The binder covered one face of a helix on its target, a RelE/ParE family toxin of a type II toxin-antitoxin system from Methylococcaceae, along with the adjoining strands and part of a second helix. This surface mixed hydrophobic side chains, charged groups and exposed backbone. The binder was a helical miniprotein of 63 residues.

Target sequence: MPQVIWSHEALDDLARLVNFLEEKSSPTAKKARKAIIEATKIIEQFPESGKIIYENPKTWEVYAEFGRSAYVVRYRVKANGNAVILRVWHGKENR

Starting binder sequence: MSEEYLEKFKGMSLEEIFKELEKEGEKLYKKHPKVFKEFGMDPKELRKQLKALAKEIYEEVTQ

A model of the two together, with the target as the first chain:
Amino acid sequence: MPQVIWSHEALDDLARLVNFLEEKSSPTAKKARKAIIEATKIIEQFPESGKIIYENPKTWEVYAEFGRSAYVVRYRVKANGNAVILRVWHGKENR
Amino acid sequence: MSEEYLEKFKGMSLEEIFKELEKEGEKLYKKHPKVFKEFGMDPKELRKQLKALAKEIYEEVTQ
Repeated sequence: MPQVIWSHEALDDLARLVNFLEEKSSPTAKKARKAIIEATKIIEQFPESGKIIYENPKTWEVYAEFGRSAYVVRYRVKANGNAVILRVWHGKENR
Repeated sequence: MSEEYLEKFKGMSLEEIFKELEKEGEKLYKKHPKVFKEFGMDPKELRKQLKALAKEIYEEVTQ
């Protein structure tokens, strides 16, 4: 069964984003967590359903809607079928 | 994974990469334990993630 693997850079992104939200609103942080988890489930089940943003190497994004914006999960799919999450950010951040 | 990040692992064995990732992951977890726990990454699960990541890094830097 294919896995979703978090790069170290993506783990740093996740910690930074959710910690920032927790400082402002715990309910908001909980909603963001759920949105990001749902995006990773989409990647796990349908890794090639994301939006292709680069062709060489092929790189996808999935958008987890959050209010009027989205969290963006950027990933690549390895030959073995595993997806490696490269970055996570809020749609108003320039990444 | 950025090219700059991967560069620091060139020449390392799989075991060495995993140990380095465990050190970095432990620091990150200690700083944000609640965040990782709520994402289903308690220390045991985070270790599994880092072991899988070590394998991917090793394959990338050794072809």

All structures and effects on binding described here came from computational prediction, not from laboratory measurement.

## Variant 1: E56->V

The change E56->V, in the binder's fourth helix, was predicted to stabilize the complex. Glutamate had rested against target I5 and K78, forming a salt bridge with the lysine; valine met target V84 instead. Binder M1 also gained contact with target S7, and binder Q49 a hydrogen bond to the backbone of target V4. Together these gains apparently outweighed the salt bridge, and this variant became the working design.

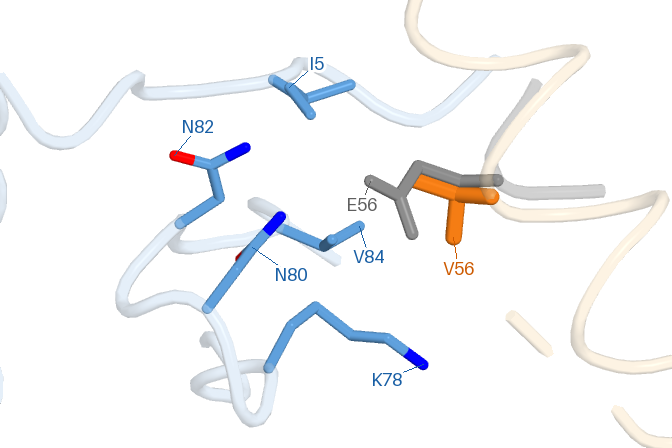
E56->V near target I5, K78 and V84, with the old side chain gray, the new one orange and target residues blue. Here and below, any dashes link polar atoms that lie close in one sampled model; the discussion ignores those that don't recur across predictions.

## Variant 2: F36->W

In the binder's third helix, F36->W was predicted to destabilize the complex severely. Both rings touched target L11 and A15, but binder L28 lost target D12, while binder F39 gained target V18. The larger indole may have displaced its neighbours, although these small shifts hardly explained so large a penalty.

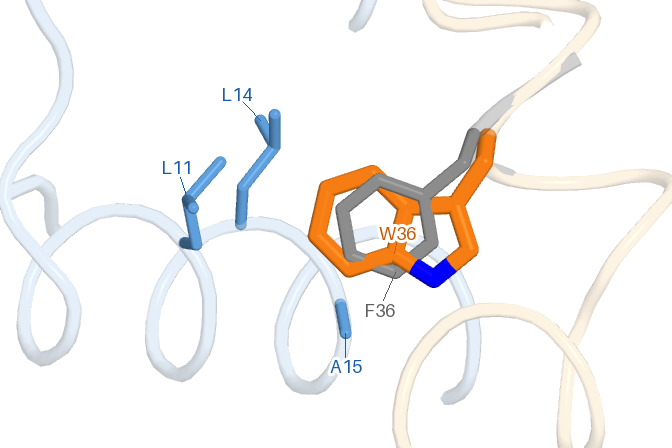
F36->W beside target L11, L14 and A15.

## Variant 3: F39->L

The prediction for F39->L, also in the third helix, was a destabilized complex. Phenylalanine had reached target W6, L14, R33, I36 and I37; leucine lost R33 and I36. Despite some new contacts elsewhere, the smaller side chain probably filled this broad, mostly hydrophobic patch less well. Phenylalanine stayed.

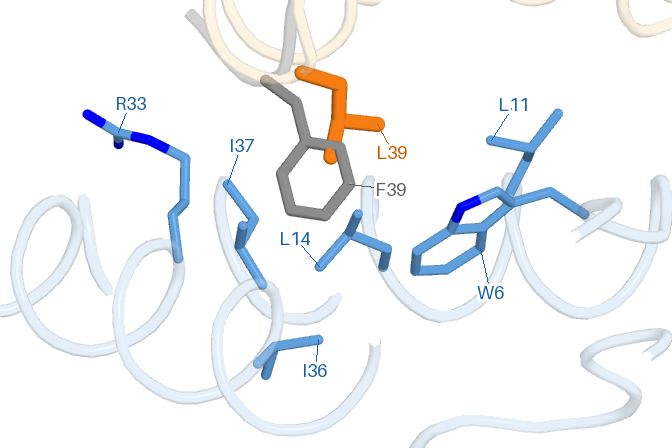
F39->L among target W6, L14, R33, I36 and I37.

## Variant 4: M1->H

At the binder's amino terminus, M1->H was predicted to destabilize the complex greatly. Methionine had lain against target S7 and E9, whereas histidine kept only S7. A new hydrogen bond from binder E24 to target H8 did not compensate. Methionine's flexible reach may have mattered, but the size of the effect remained unexplained.

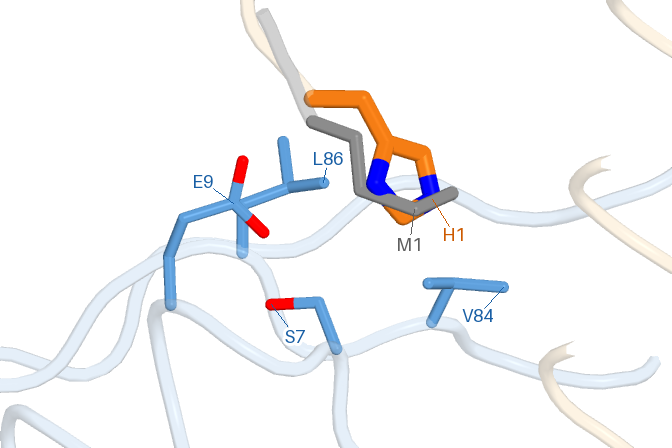
M1->H with target S7, E9, V84 and L86.

## Variant 5: A52->F

A52->F, in the fourth helix, was computed to destabilize the complex. The ring kept alanine's contact with target I5 and added Q3, but binder Q49 lost its hydrogen bond to the backbone of target V4. The rigid bulk may have disturbed how the helix sat against the strand, and the change was dropped.

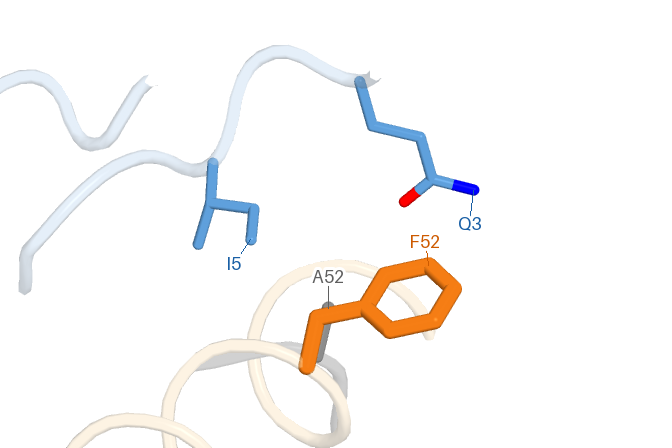
A52->F next to target Q3 and I5.

## Variant 6: L53->R

A large destabilization of the complex was predicted for L53->R. Leucine had sat against target I5 and S7, and with arginine the binder could not be placed reliably, so no new contacts could be read. Forcing a long, charged side chain between the fourth helix and the target strand was a plausible cause.

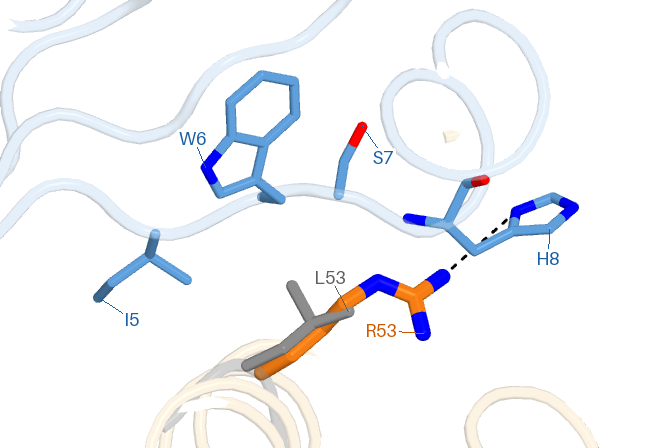
L53->R with target I5, W6, S7 and H8.

## Variant 7: H32->Y

H32->Y, in the loop after the binder's second helix, was predicted to stabilize the complex. Tyrosine touched target A15 and N19 just as histidine had, so the contacts alone gave no explanation. Its ring perhaps covered that stretch of helix more snugly. Y32 joined V56 in the working design.

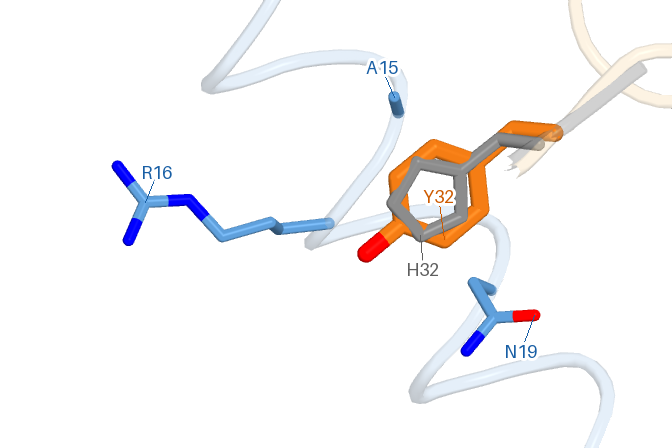
H32->Y alongside target A15, R16 and N19.

## Variant 8: L53->G

Removing a side chain with L53->G was predicted to destabilize the complex. In the working design, leucine spanned target I5, W6, S7 and H8; glycine only grazed I5. Binder Y5 also shifted from target H8 to E9. Lost packing and glycine's poor helix propensity were both likely costs, and leucine was retained.

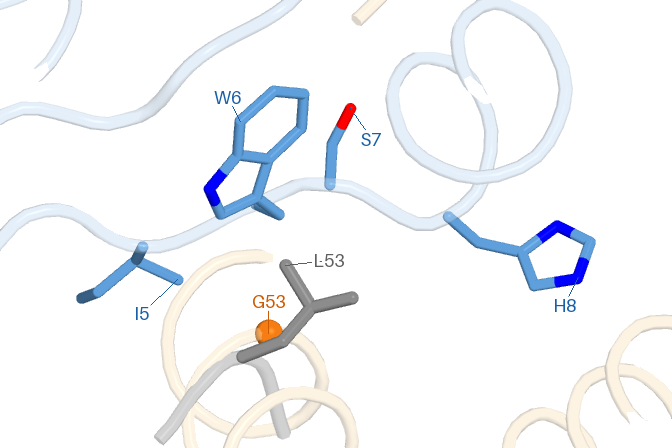
L53->G opposite target I5, W6, S7 and H8.

## Variant 9: Y32->W

With Y32->W, the modelled complex was destabilized. Tryptophan preserved tyrosine's contacts with target A15 and N19 and added R16, so no lost contact accounted for the result. Taken with histidine, this suggested that the loop position depended on ring shape more than on size alone.

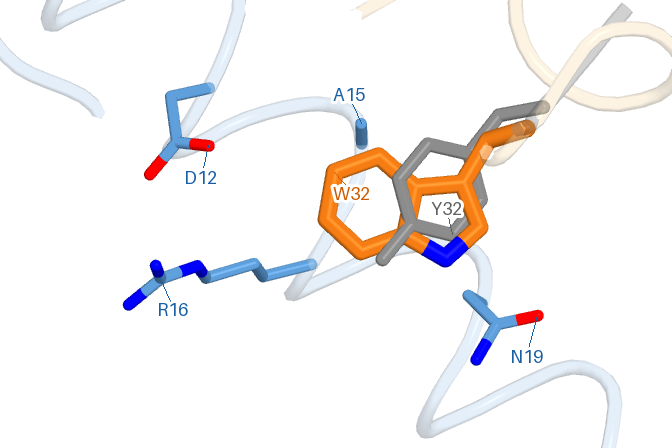
Y32->W near target D12, A15, R16 and N19.

## Variant 10: A52->L

A52->L was predicted to leave the stability of the complex essentially unchanged. Like phenylalanine, leucine added target Q3 to the contact with I5, but this time the nearby backbone hydrogen bond survived. That difference may have explained the tolerance. With no clear gain, alanine remained.

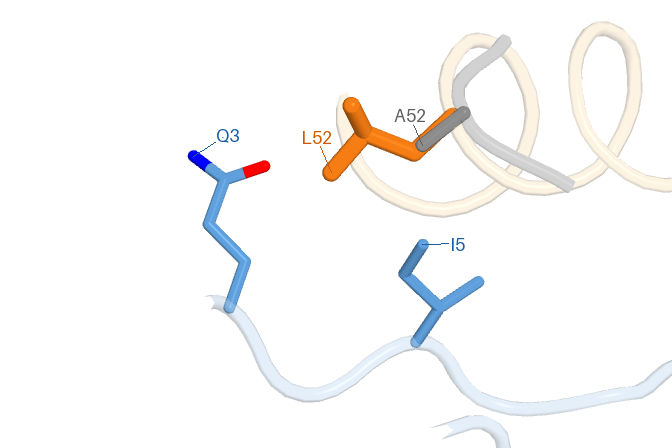
A52->L beside target Q3 and I5.

## Variant 11: F36->I

Replacing a ring through F36->I was predicted to destabilize the complex. Phenylalanine had covered target L11 and A15, while isoleucine found no lasting partner, and binder L53 lost target H8. Isoleucine seemed too short where tryptophan had seemed too bulky.

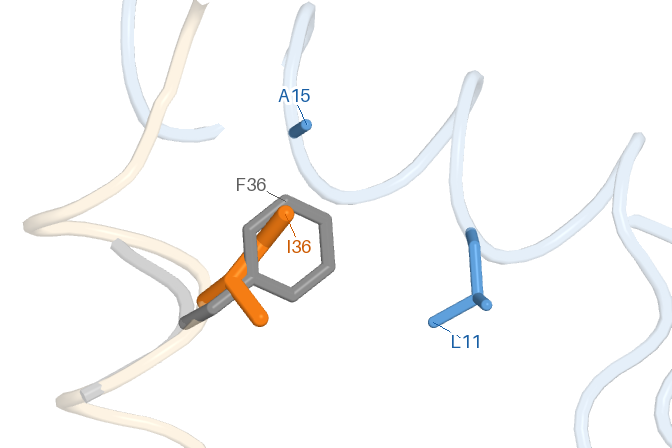
F36->I facing target L11 and A15.

## Variant 12: M1->V

The terminal change M1->V destabilized the predicted complex. Methionine's contacts with target S7 and E9 gave way to glancing ones with S7, E9 and L86. Like histidine, the short, branched valine apparently could not reproduce the fit of a long, flexible chain, so methionine stayed.

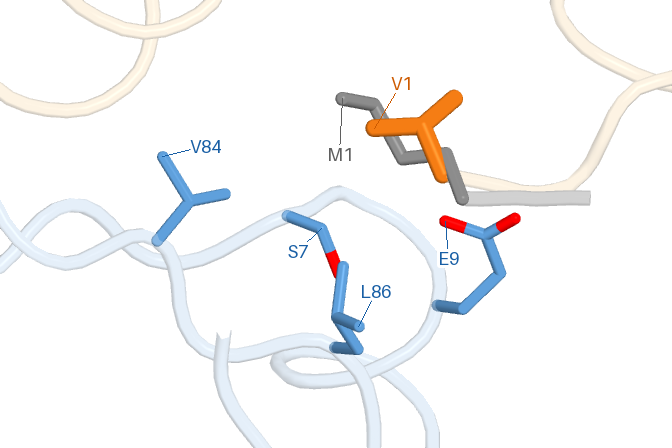
M1->V near target S7, E9, V84 and L86.

## Variant 13: Q49->N

Shortening an amide in the fourth helix, Q49->N, was predicted to stabilize the complex. Glutamine had hydrogen-bonded to the backbone of target V4 and W6. Asparagine kept only the W6 bond but also nestled against that residue, while binder L53 lost target H8. One closely fitted amide may have been worth more than two bonds from a more flexible one. N49 entered the working design.

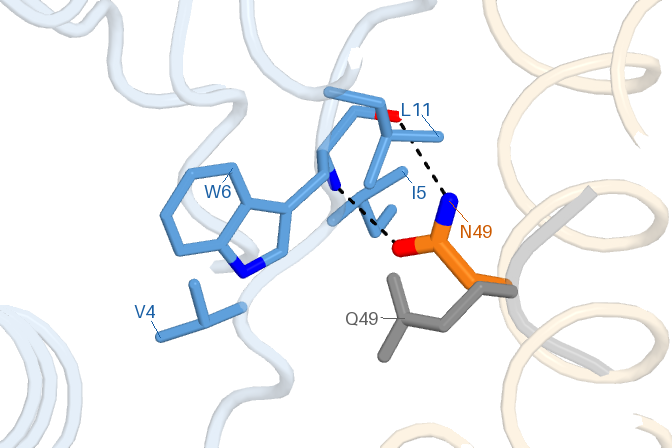
Q49->N with target V4, I5, W6 and L11.

## Variant 14: M41->N

M41->N, in the loop after the third helix, was predicted to destabilize the complex sharply. Methionine had leaned on target W6 and L11; asparagine instead hydrogen-bonded to target R33. Binder F36, E38 and F39 lost target L11, R33 and W6, respectively, though contacts appeared at target R16, V18 and E22. The polar group probably disrupted the central hydrophobic cluster.

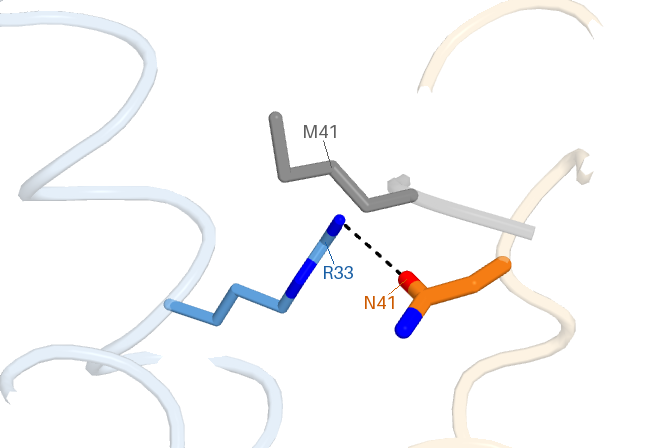
M41->N near target R33, with the old binder laid onto the new pose.

## Variant 15: E24->Y

For E24->Y, in the second helix, the predicted stability of the complex stayed about level. Glutamate had simply touched target H8. Tyrosine contacted target H8 and D12, hydrogen-bonding to the H8 backbone and to D12, while binder L28 lost D12. That loss and the cost of stripping water from polar groups may have offset the new bonds. Glutamate was kept.

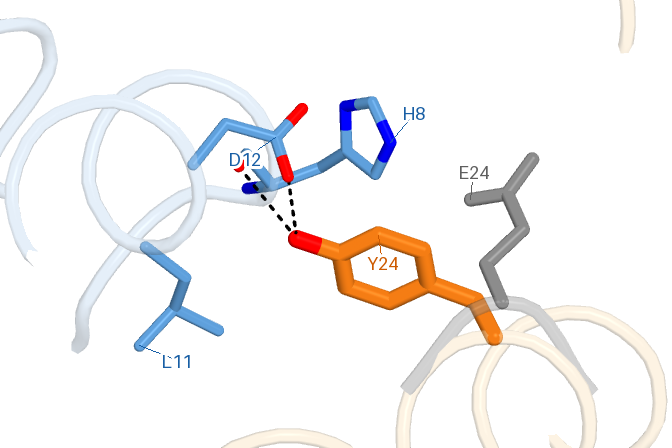
E24->Y beside target H8, L11 and D12.

## Variant 16: L28->Y

One turn along that helix, L28->Y was predicted to destabilize the complex. Tyrosine retained leucine's contacts with target L11 and D12 and added hydrogen bonds to H8 and D12, while new salt bridges formed elsewhere. However, binder E24 lost target H8, and binder F39 exchanged target W6 for V18. The polar gains perhaps came at the expense of packing, and leucine stayed.

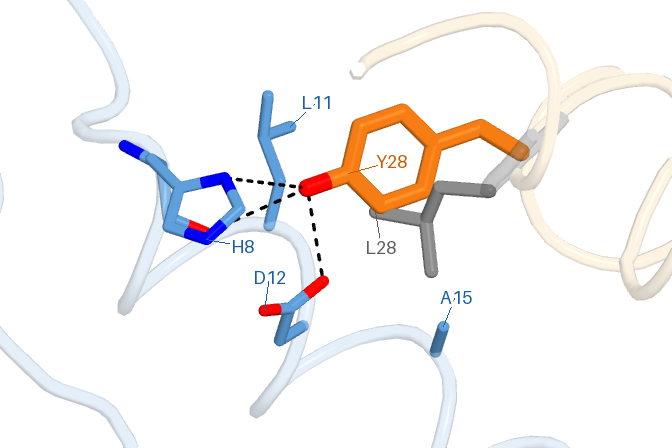
L28->Y among target H8, L11, D12 and A15.

## The resulting design

The best design carried E56->V/H32->Y/Q49->N and was predicted to form a far more stable complex than the starting binder.

Final binder sequence: MSEEYLEKFKGMSLEEIFKELEKEGEKLYKKYPKVFKEFGMDPKELRKNLKALAKVIYEEVTQ

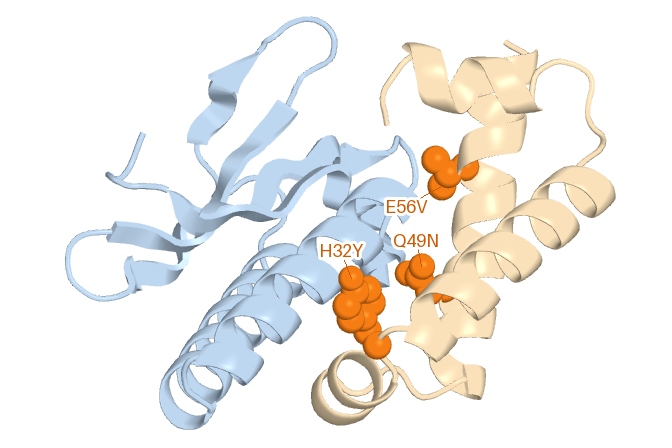
The whole final complex, with the target pale blue, the binder pale orange and the side chains changed from the start as orange spheres.

The predictions favored a hydrophobic centre with closely matched shapes: binder F36 on target L11 and A15, binder F39 across target W6, L14, R33, I36 and I37, and binder M41 on target W6 and L11. Around it, they preferred leucine at binder position 28, tyrosine at 32 and a flexible methionine at 1.

Along the target strands, they favored leucine at binder position 53, the short amide of asparagine at 49 to meet the backbone of target W6, and valine at 56 against target V84. Binder position 52 accepted alanine or leucine, and 24 glutamate or tyrosine. They weighed most heavily against arginine at 53, asparagine at 41, tryptophan at 36 and histidine at 1, and also against shrinking the central side chains or adding hydrogen bonds at the cost of hydrophobic packing.